Our starting design is a nanobody that sits against the peptidyl-prolyl cis-trans isomerase Pin4 mainly through CDR2 and CDR3, with its framework resting on the target's N-terminal tail. Every structure we discuss is a computer model, and every effect on binding is predicted from those models rather than measured.

The target: MAPKNNAKGGDKKGKGKDASEGDKGKGGGKGLKPATSINVRHILCEKFSKKEEALEKLRNGAKFDDVAREYSEDKARQGGSLGWKVRGSLNADFEKAAYELEPSTTANPKYVEVKTGFGYHIIMVEGRK

The starting nanobody: EVQLVESGGGLVQPGGSLRLSCAASGFTFSSYAMSWVRQAPGKGLEWIGTISKSGRTGYNPSLKSLVTISRDNSKNTLYLQMNSLRAEDTATYYCAASESVIMSSYDGGDAYWGQGTTVTVSS

This is the structural model for those sequences.
């Protein structure tokens, strides 16, 4: 049984023509609305060369979750999925990079690399809320 | 049935050291990342650190110099060594098992949790 940790979520949705592509944002994560949670996947490789092999597969069009199942040393059986995570629940460097990503799909992923004490990460986000 | 059982808590003087253990059963221990998390009275959860399947560790920067996490896969046991303890280290200490190393605070879901062991640092 996990100890209690009370985080408040929830949001309202705007109305009108709120298409993300028309938004006036900043660079890197331009057009992104503030979010308190992300639906995130990653590929973790301890060795640089293994991470480079995973990247090559992604560049050649392999699905992100399939590459994660083959290459990731973390959450491989779930295609790298961490699920929905509230802001503050992940490693700080990982989380900072992940919150700057535009949402994408495993078939057409947008991703970024981060190094942590656990190795080399390739990160994508499937949702923000 | 998955079980994580922490032990080694108790009363310790400021400046003292303590080693906590977490005995695991009911799952393949060597296939999981293991974490220590603590909760001081009336406070939220504070992540201490995580050790990967391969033995790599990541620590809360504010605690890094005070703690060492290790694991013995042959005994299905996770350890937390704490040194130079202070009154503010008084807390219930939990071990947790998950398939991900990247969590810095625990939010539930797909982790296994122990029941906790209480450490009181008092002069």

Numbering is sequential along each chain, not by an antibody scheme. In CDR2, Thr50, Ser52 and Arg56 gather around target Phe118, and Arg56 pairs with target Glu46. In CDR3, Glu99, Ser100 and Val101 meet the target loop bearing Asp74 and Lys75. Binder Ile102 nestles among target Leu82, Asn91, Phe94 and His121, while binder Ser104 and Ser105 make backbone hydrogen bonds with target Ser89. We compare each mutant with the baseline, the best design so far.

## Mutant 1: positions 99 and 100

It is p.Glu99Asp and p.Ser100Asp that we consider first: predicted binding worsens. The shorter Asp99 gives up glutamate's bonds to target Lys75 and Gln78, and Asp100 puts a negative charge beside target Asp74, where serine offered a hydrogen bond. The pose shifts, and binder Ile102 loses some packing. Lost reach and repulsion may both contribute.

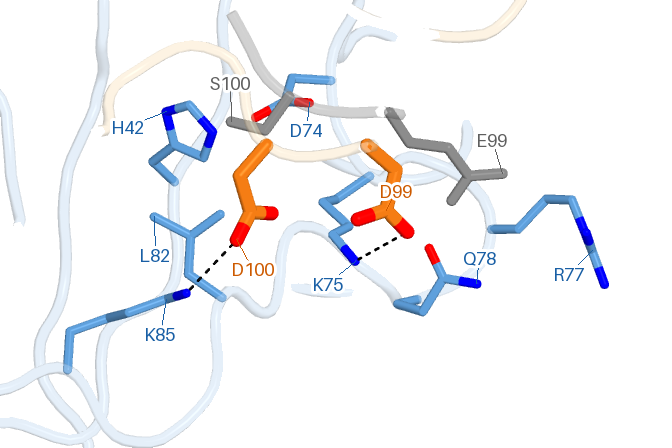
Here are p.Glu99Asp and p.Ser100Asp, with old side chains gray, new ones orange, and target residues, including Asp74, Lys75 and Gln78, blue. In every panel, a dashed line is a polar contact in that particular model; some don't hold up in repeat predictions, and the text doesn't count them.

## Mutant 2: position 105

When introduced into this binder, p.Ser105Glu has essentially no effect on predicted binding. This position loses its backbone bond to target Ser89, and glutamate finds no lasting partner. Other contacts come and go, with binder Tyr106 now leaning on that serine, so the exchanges may cancel. We keep the baseline.

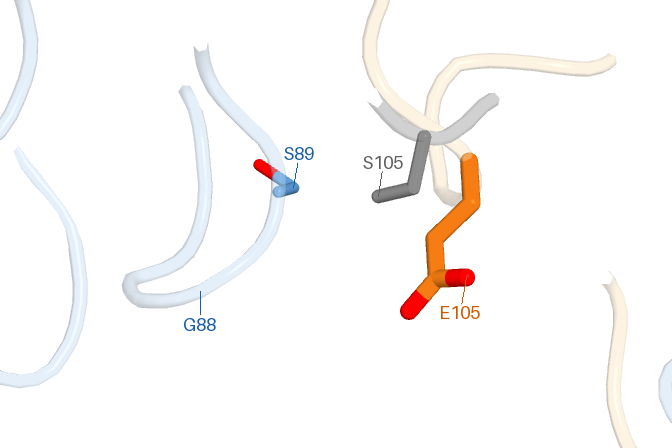
We see p.Ser105Glu with target Gly88 and Ser89.

## Mutant 3: positions 56 and 100

With p.Arg56Gln and p.Ser100Asn, predicted affinity falls sharply. The mutant cannot be placed reliably, so we reason from the old contacts. Neutral glutamine cannot replace arginine's salt bridge to target Glu46, and asparagine may fit less neatly than serine against target Asp74.

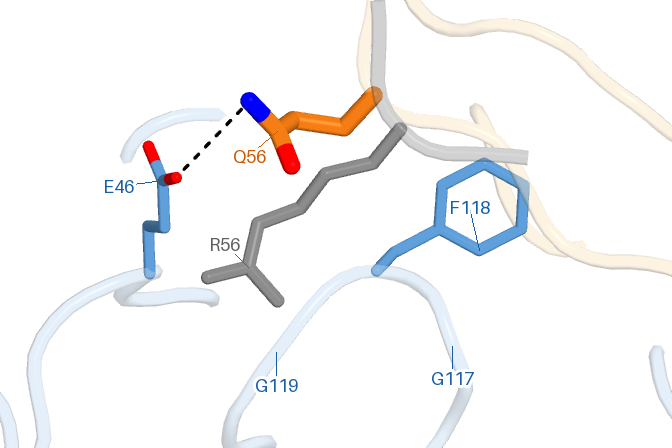
This view shows p.Arg56Gln with target Glu46, Gly117 and Phe118.

## Mutant 4: positions 100 and 110

Next come p.Ser100Lys and p.Asp110Gln: computed binding worsens greatly, and no dependable pose emerges. Both original residues touch target Lys75, Asp110 through a salt bridge. Removing that acid while adding a positive charge nearby plausibly makes CDR3 a poor partner for the target's lysine.

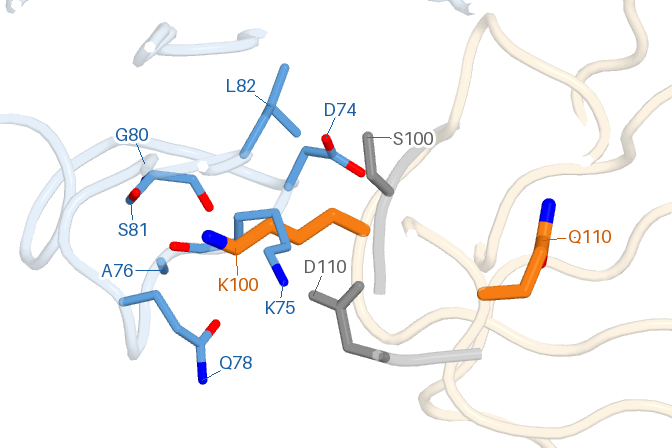
Laid onto the baseline pose, p.Ser100Lys and p.Asp110Gln appear with target Asp74, Lys75 and Gln78.

## Mutant 5: positions 100 and 101

Introduced together, p.Ser100Gly and p.Val101Asp are predicted to impair binding severely. The new arrangement is uncertain, but glycine removes the hydroxyl beside target Asp74. Aspartate, meanwhile, brings charge to a position that packed against target Phe118, probably a poor match for both that ring and the nearby acid.

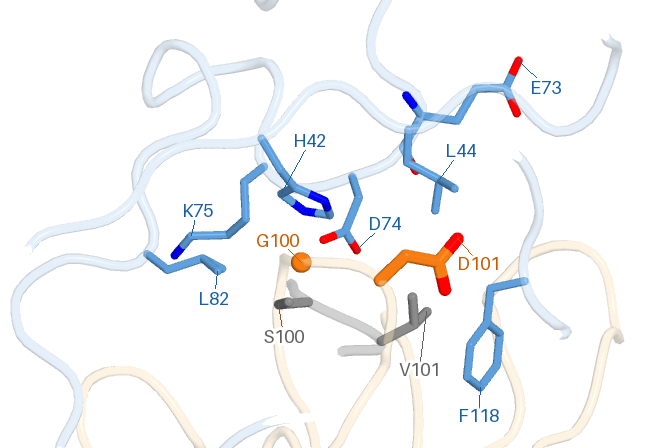
Overlaid on the baseline pose are p.Ser100Gly and p.Val101Asp, with target Asp74, Lys75 and Phe118.

## Mutant 6: position 58

With p.Gly58Val, predicted affinity rises. Glycine at this CDR2 position only grazes target Phe118, whereas valine packs against both that residue and target Gly117. A small hydrophobic side chain apparently fills unused space beside the ring. Because this change comes alone, we can give it the credit, and Val58 joins the baseline.

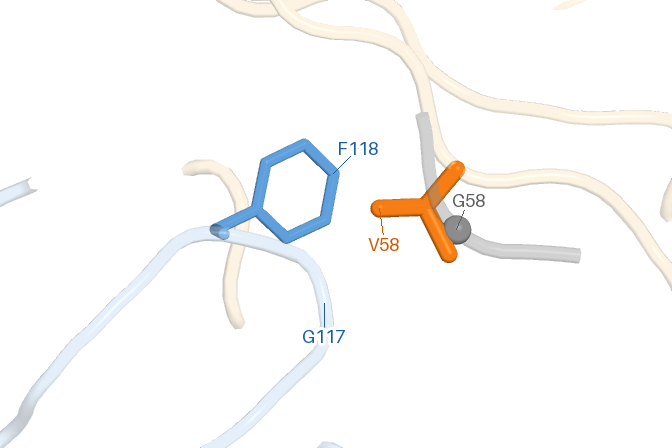
Here p.Gly58Val is drawn with target Gly117 and Phe118.

## Mutant 7: positions 56 and 101

Now it is the turn of p.Arg56Tyr and p.Val101Ala: modelled binding is much worse, with no trustworthy placement. Tyrosine lacks the charge that paired with target Glu46, and alanine offers target Phe118 less surface than valine. Either loss could matter.

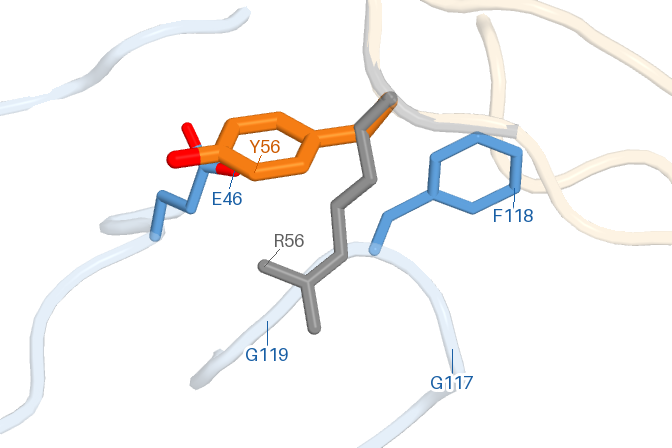
On the baseline pose, we overlay p.Arg56Tyr beside target Glu46, Gly117 and Phe118.

## Mutant 8: positions 101 and 108

When introduced into the baseline, p.Val101Ile and p.Gly108Leu strongly impair predicted binding. Ile101 keeps valine's backbone bond to target Asp74 and its contact with target Phe118, and now also presses against Asp74. Position 108 has no stable partner before or after. Binder Asp110 loses the salt bridge that, in this baseline, it makes with target Lys85. These modest differences do not readily explain so large a drop.

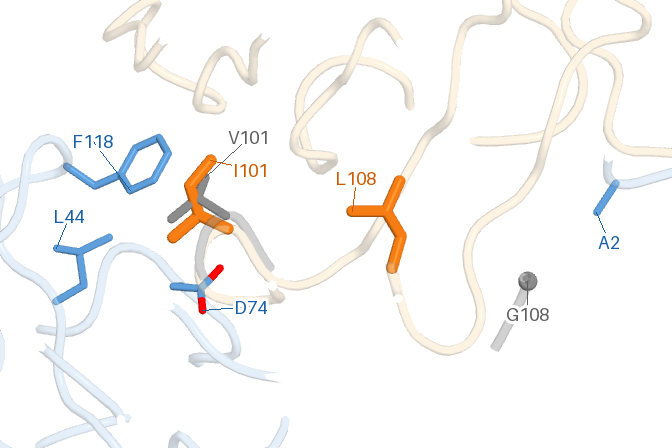
The changes p.Val101Ile and p.Gly108Leu appear with target Ala2, Leu44, Asp74 and Phe118.

## Mutant 9: position 104

With p.Ser104Met, expected affinity stays about where it was. The backbone-to-backbone bond with target Ser89 survives. Serine's additional hydrogen bonds to the target backbone disappear, while methionine keeps contact with target Leu90 and reaches Asn91. Packing seems to compensate for the polar contacts, and Ser104 stays.

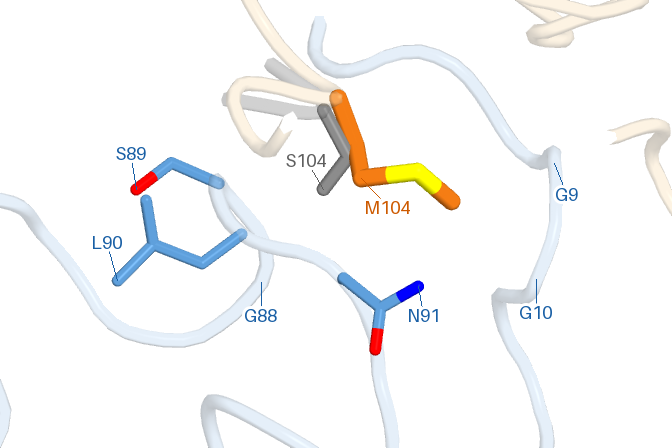
We see p.Ser104Met alongside target Ser89, Leu90 and Asn91.

## Mutant 10: positions 50 and 102

Here the changes are p.Thr50Phe and p.Ile102Thr: predicted binding worsens greatly, leaving no convincing pose. Phenylalanine may crowd target Phe118, where threonine fitted. At 102, a smaller, more polar side chain probably suits the pocket around target Leu82 and Phe94 poorly. We cannot separate the two effects.

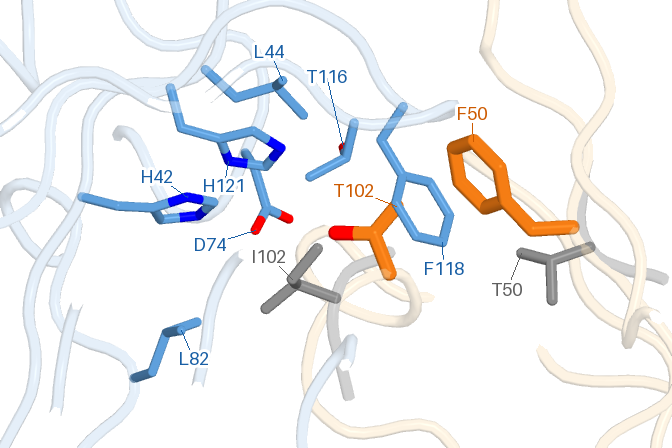
This view places p.Thr50Phe and p.Ile102Thr among target residues including Leu82, Phe118 and His121.

## Mutant 11: positions 100 and 105

Put into this binder, p.Ser100Asp and p.Ser105Tyr severely impair computed binding. Asp100 gains salt bridges to target Lys75 and Lys85, but again trades its hydrogen bond with target Asp74 for a meeting of like charges. Tyr105 loses the backbone bond to target Ser89 and merely brushes the surface, while binder Ser104 loses its bond to target Leu90. The new salt bridges apparently cannot repay those costs.

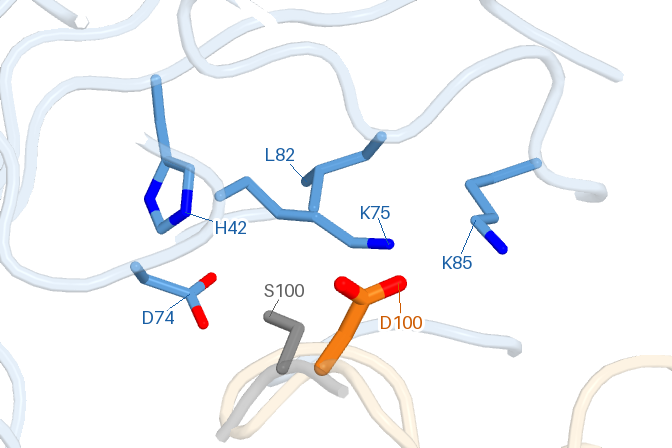
Here is p.Ser100Asp with target Asp74, Lys75 and Lys85.

## Mutant 12: positions 58 and 99

With p.Val58Trp and p.Glu99Asn, predicted affinity falls steeply, and the binder's placement is unresolved. Tryptophan may overfill the space valine occupies by target Gly117 and Phe118, while asparagine cannot keep glutamate's salt bridge to target Lys75.

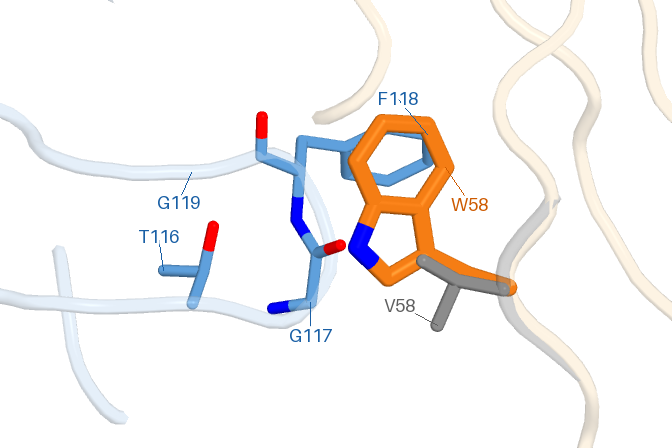
Laid onto the baseline pose, p.Val58Trp appears with target Thr116, Gly117 and Phe118.

## Mutant 13: positions 100 and 102

We turn to p.Ser100Gly and p.Ile102Leu: modelled binding worsens. Glycine loses the hydrogen bond to target Asp74. Leucine still touches target Phe94 and His121 and picks up His42, but lets go of Leu82 and Asn91. The pose moves, and binder Asp110 leaves target Lys85 to replace binder Glu99 at target Lys75. Side-chain shape may matter at 102, although a more flexible loop could also explain the shift.

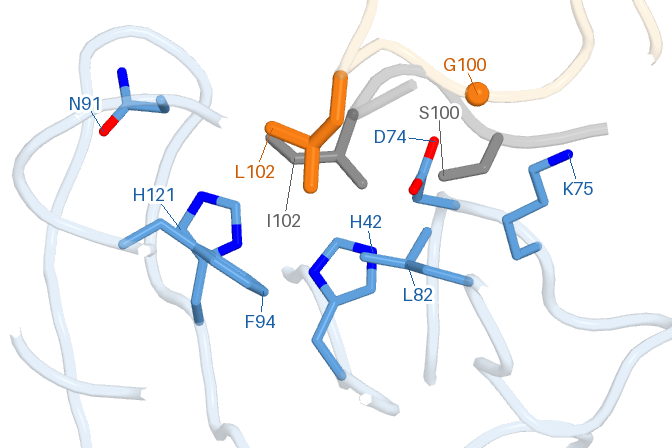
We see p.Ser100Gly and p.Ile102Leu with target His42, Asp74, Leu82, Phe94 and His121.

## Mutant 14: positions 106 and 108

When introduced together, p.Tyr106His and p.Gly108Leu improve predicted binding, and both enter the baseline. The contacts do not tell us why. Tyr106 only skimmed target Asn5, neither new CDR3 residue holds the target steadily, and bonds from binder Ser104 to target Leu90 and from binder Asp110 to target Lys85 disappear. Leu108 also occurs in mutant 8, which casts suspicion on Ile101 there, without isolating it.

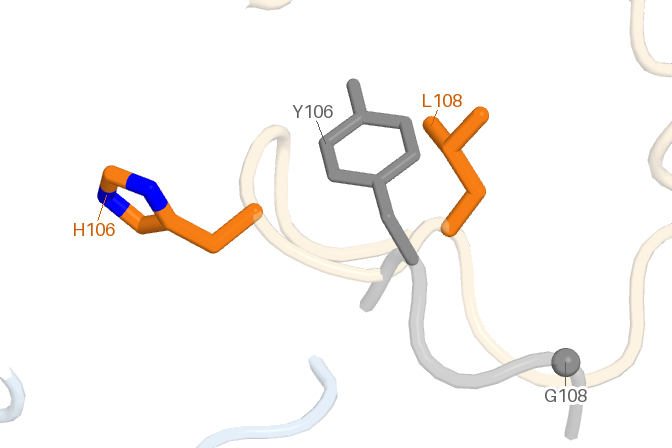
Here are p.Tyr106His and p.Gly108Leu, with the old binder laid onto the new pose and no target residue near enough to draw.

## Mutant 15: positions 31 and 56

With p.Ser31Asp and p.Arg56Lys, predicted affinity rises, and we keep both. In CDR1, Asp31 turns a glancing contact with target Arg77 into a salt bridge. Lys56 preserves the bridge to target Glu46, though it sheds arginine's packing and the hydrogen bond to target Gly117. The added charge pair is a plausible source of the gain, but neither change is tested alone.

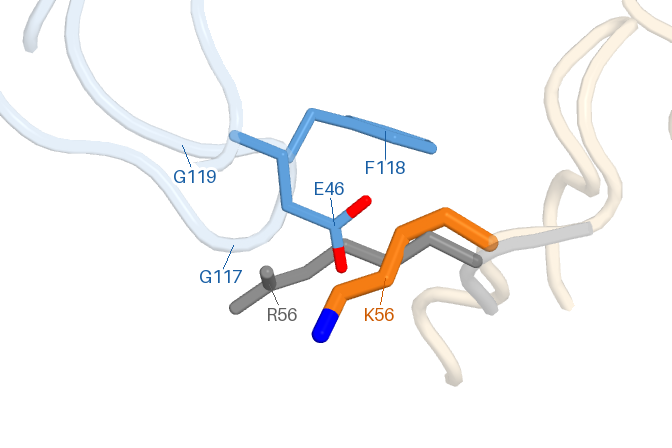
This view shows p.Arg56Lys with target Glu46, Gly117 and Phe118.

## What this target asks of a binder

Mutant 15 is our best design, with far better predicted binding than the start and a confidently modelled interface. It carries p.Ser31Asp, p.Arg56Lys, p.Gly58Val, p.Tyr106His and p.Gly108Leu.

Its sequence: EVQLVESGGGLVQPGGSLRLSCAASGFTFSDYAMSWVRQAPGKGLEWIGTISKSGKTVYNPSLKSLVTISRDNSKNTLYLQMNSLRAEDTATYYCAASESVIMSSHDLGDAYWGQGTTVTVSS

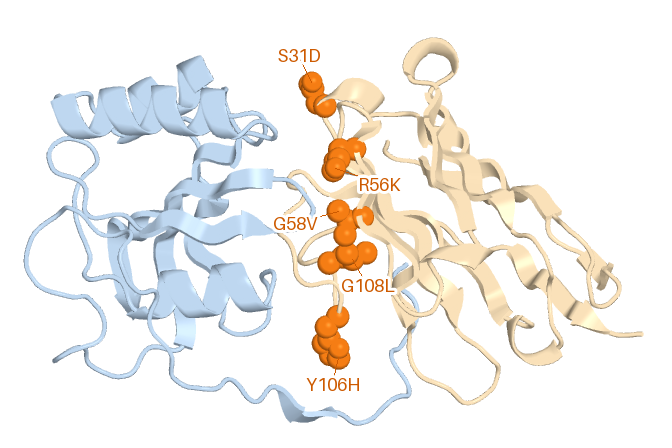
The whole final complex shows the target in pale blue and the binder in pale orange, with side chains that differ from the start as orange spheres.

The predictions favor preserving the heart of CDR3: Glu99 reaching target Lys75, a small, neutral Ser100 bonding to target Asp74, Val101 against target Phe118, and Ile102 in the pocket by target Leu82, Phe94 and His121. Position 104 holds target Ser89 through its backbone and accepts serine or methionine.

Around that core, they favor a compact hydrophobic residue at 58 beside target Phe118, a positive charge at 56 for target Glu46, and an acid at 31 for target Arg77. Binder His106 and Leu108 are favored as a pair, for reasons we cannot see.

They disfavor designs with charge at 100 or 101, a neutral residue at 56, a shorter one at 99, a polar one at 102, or large aromatics at 50 and 58. Those warnings all come from paired changes, so each remains an inference. The favored approach is to keep the central fit and add modest packing and complementary charge around it.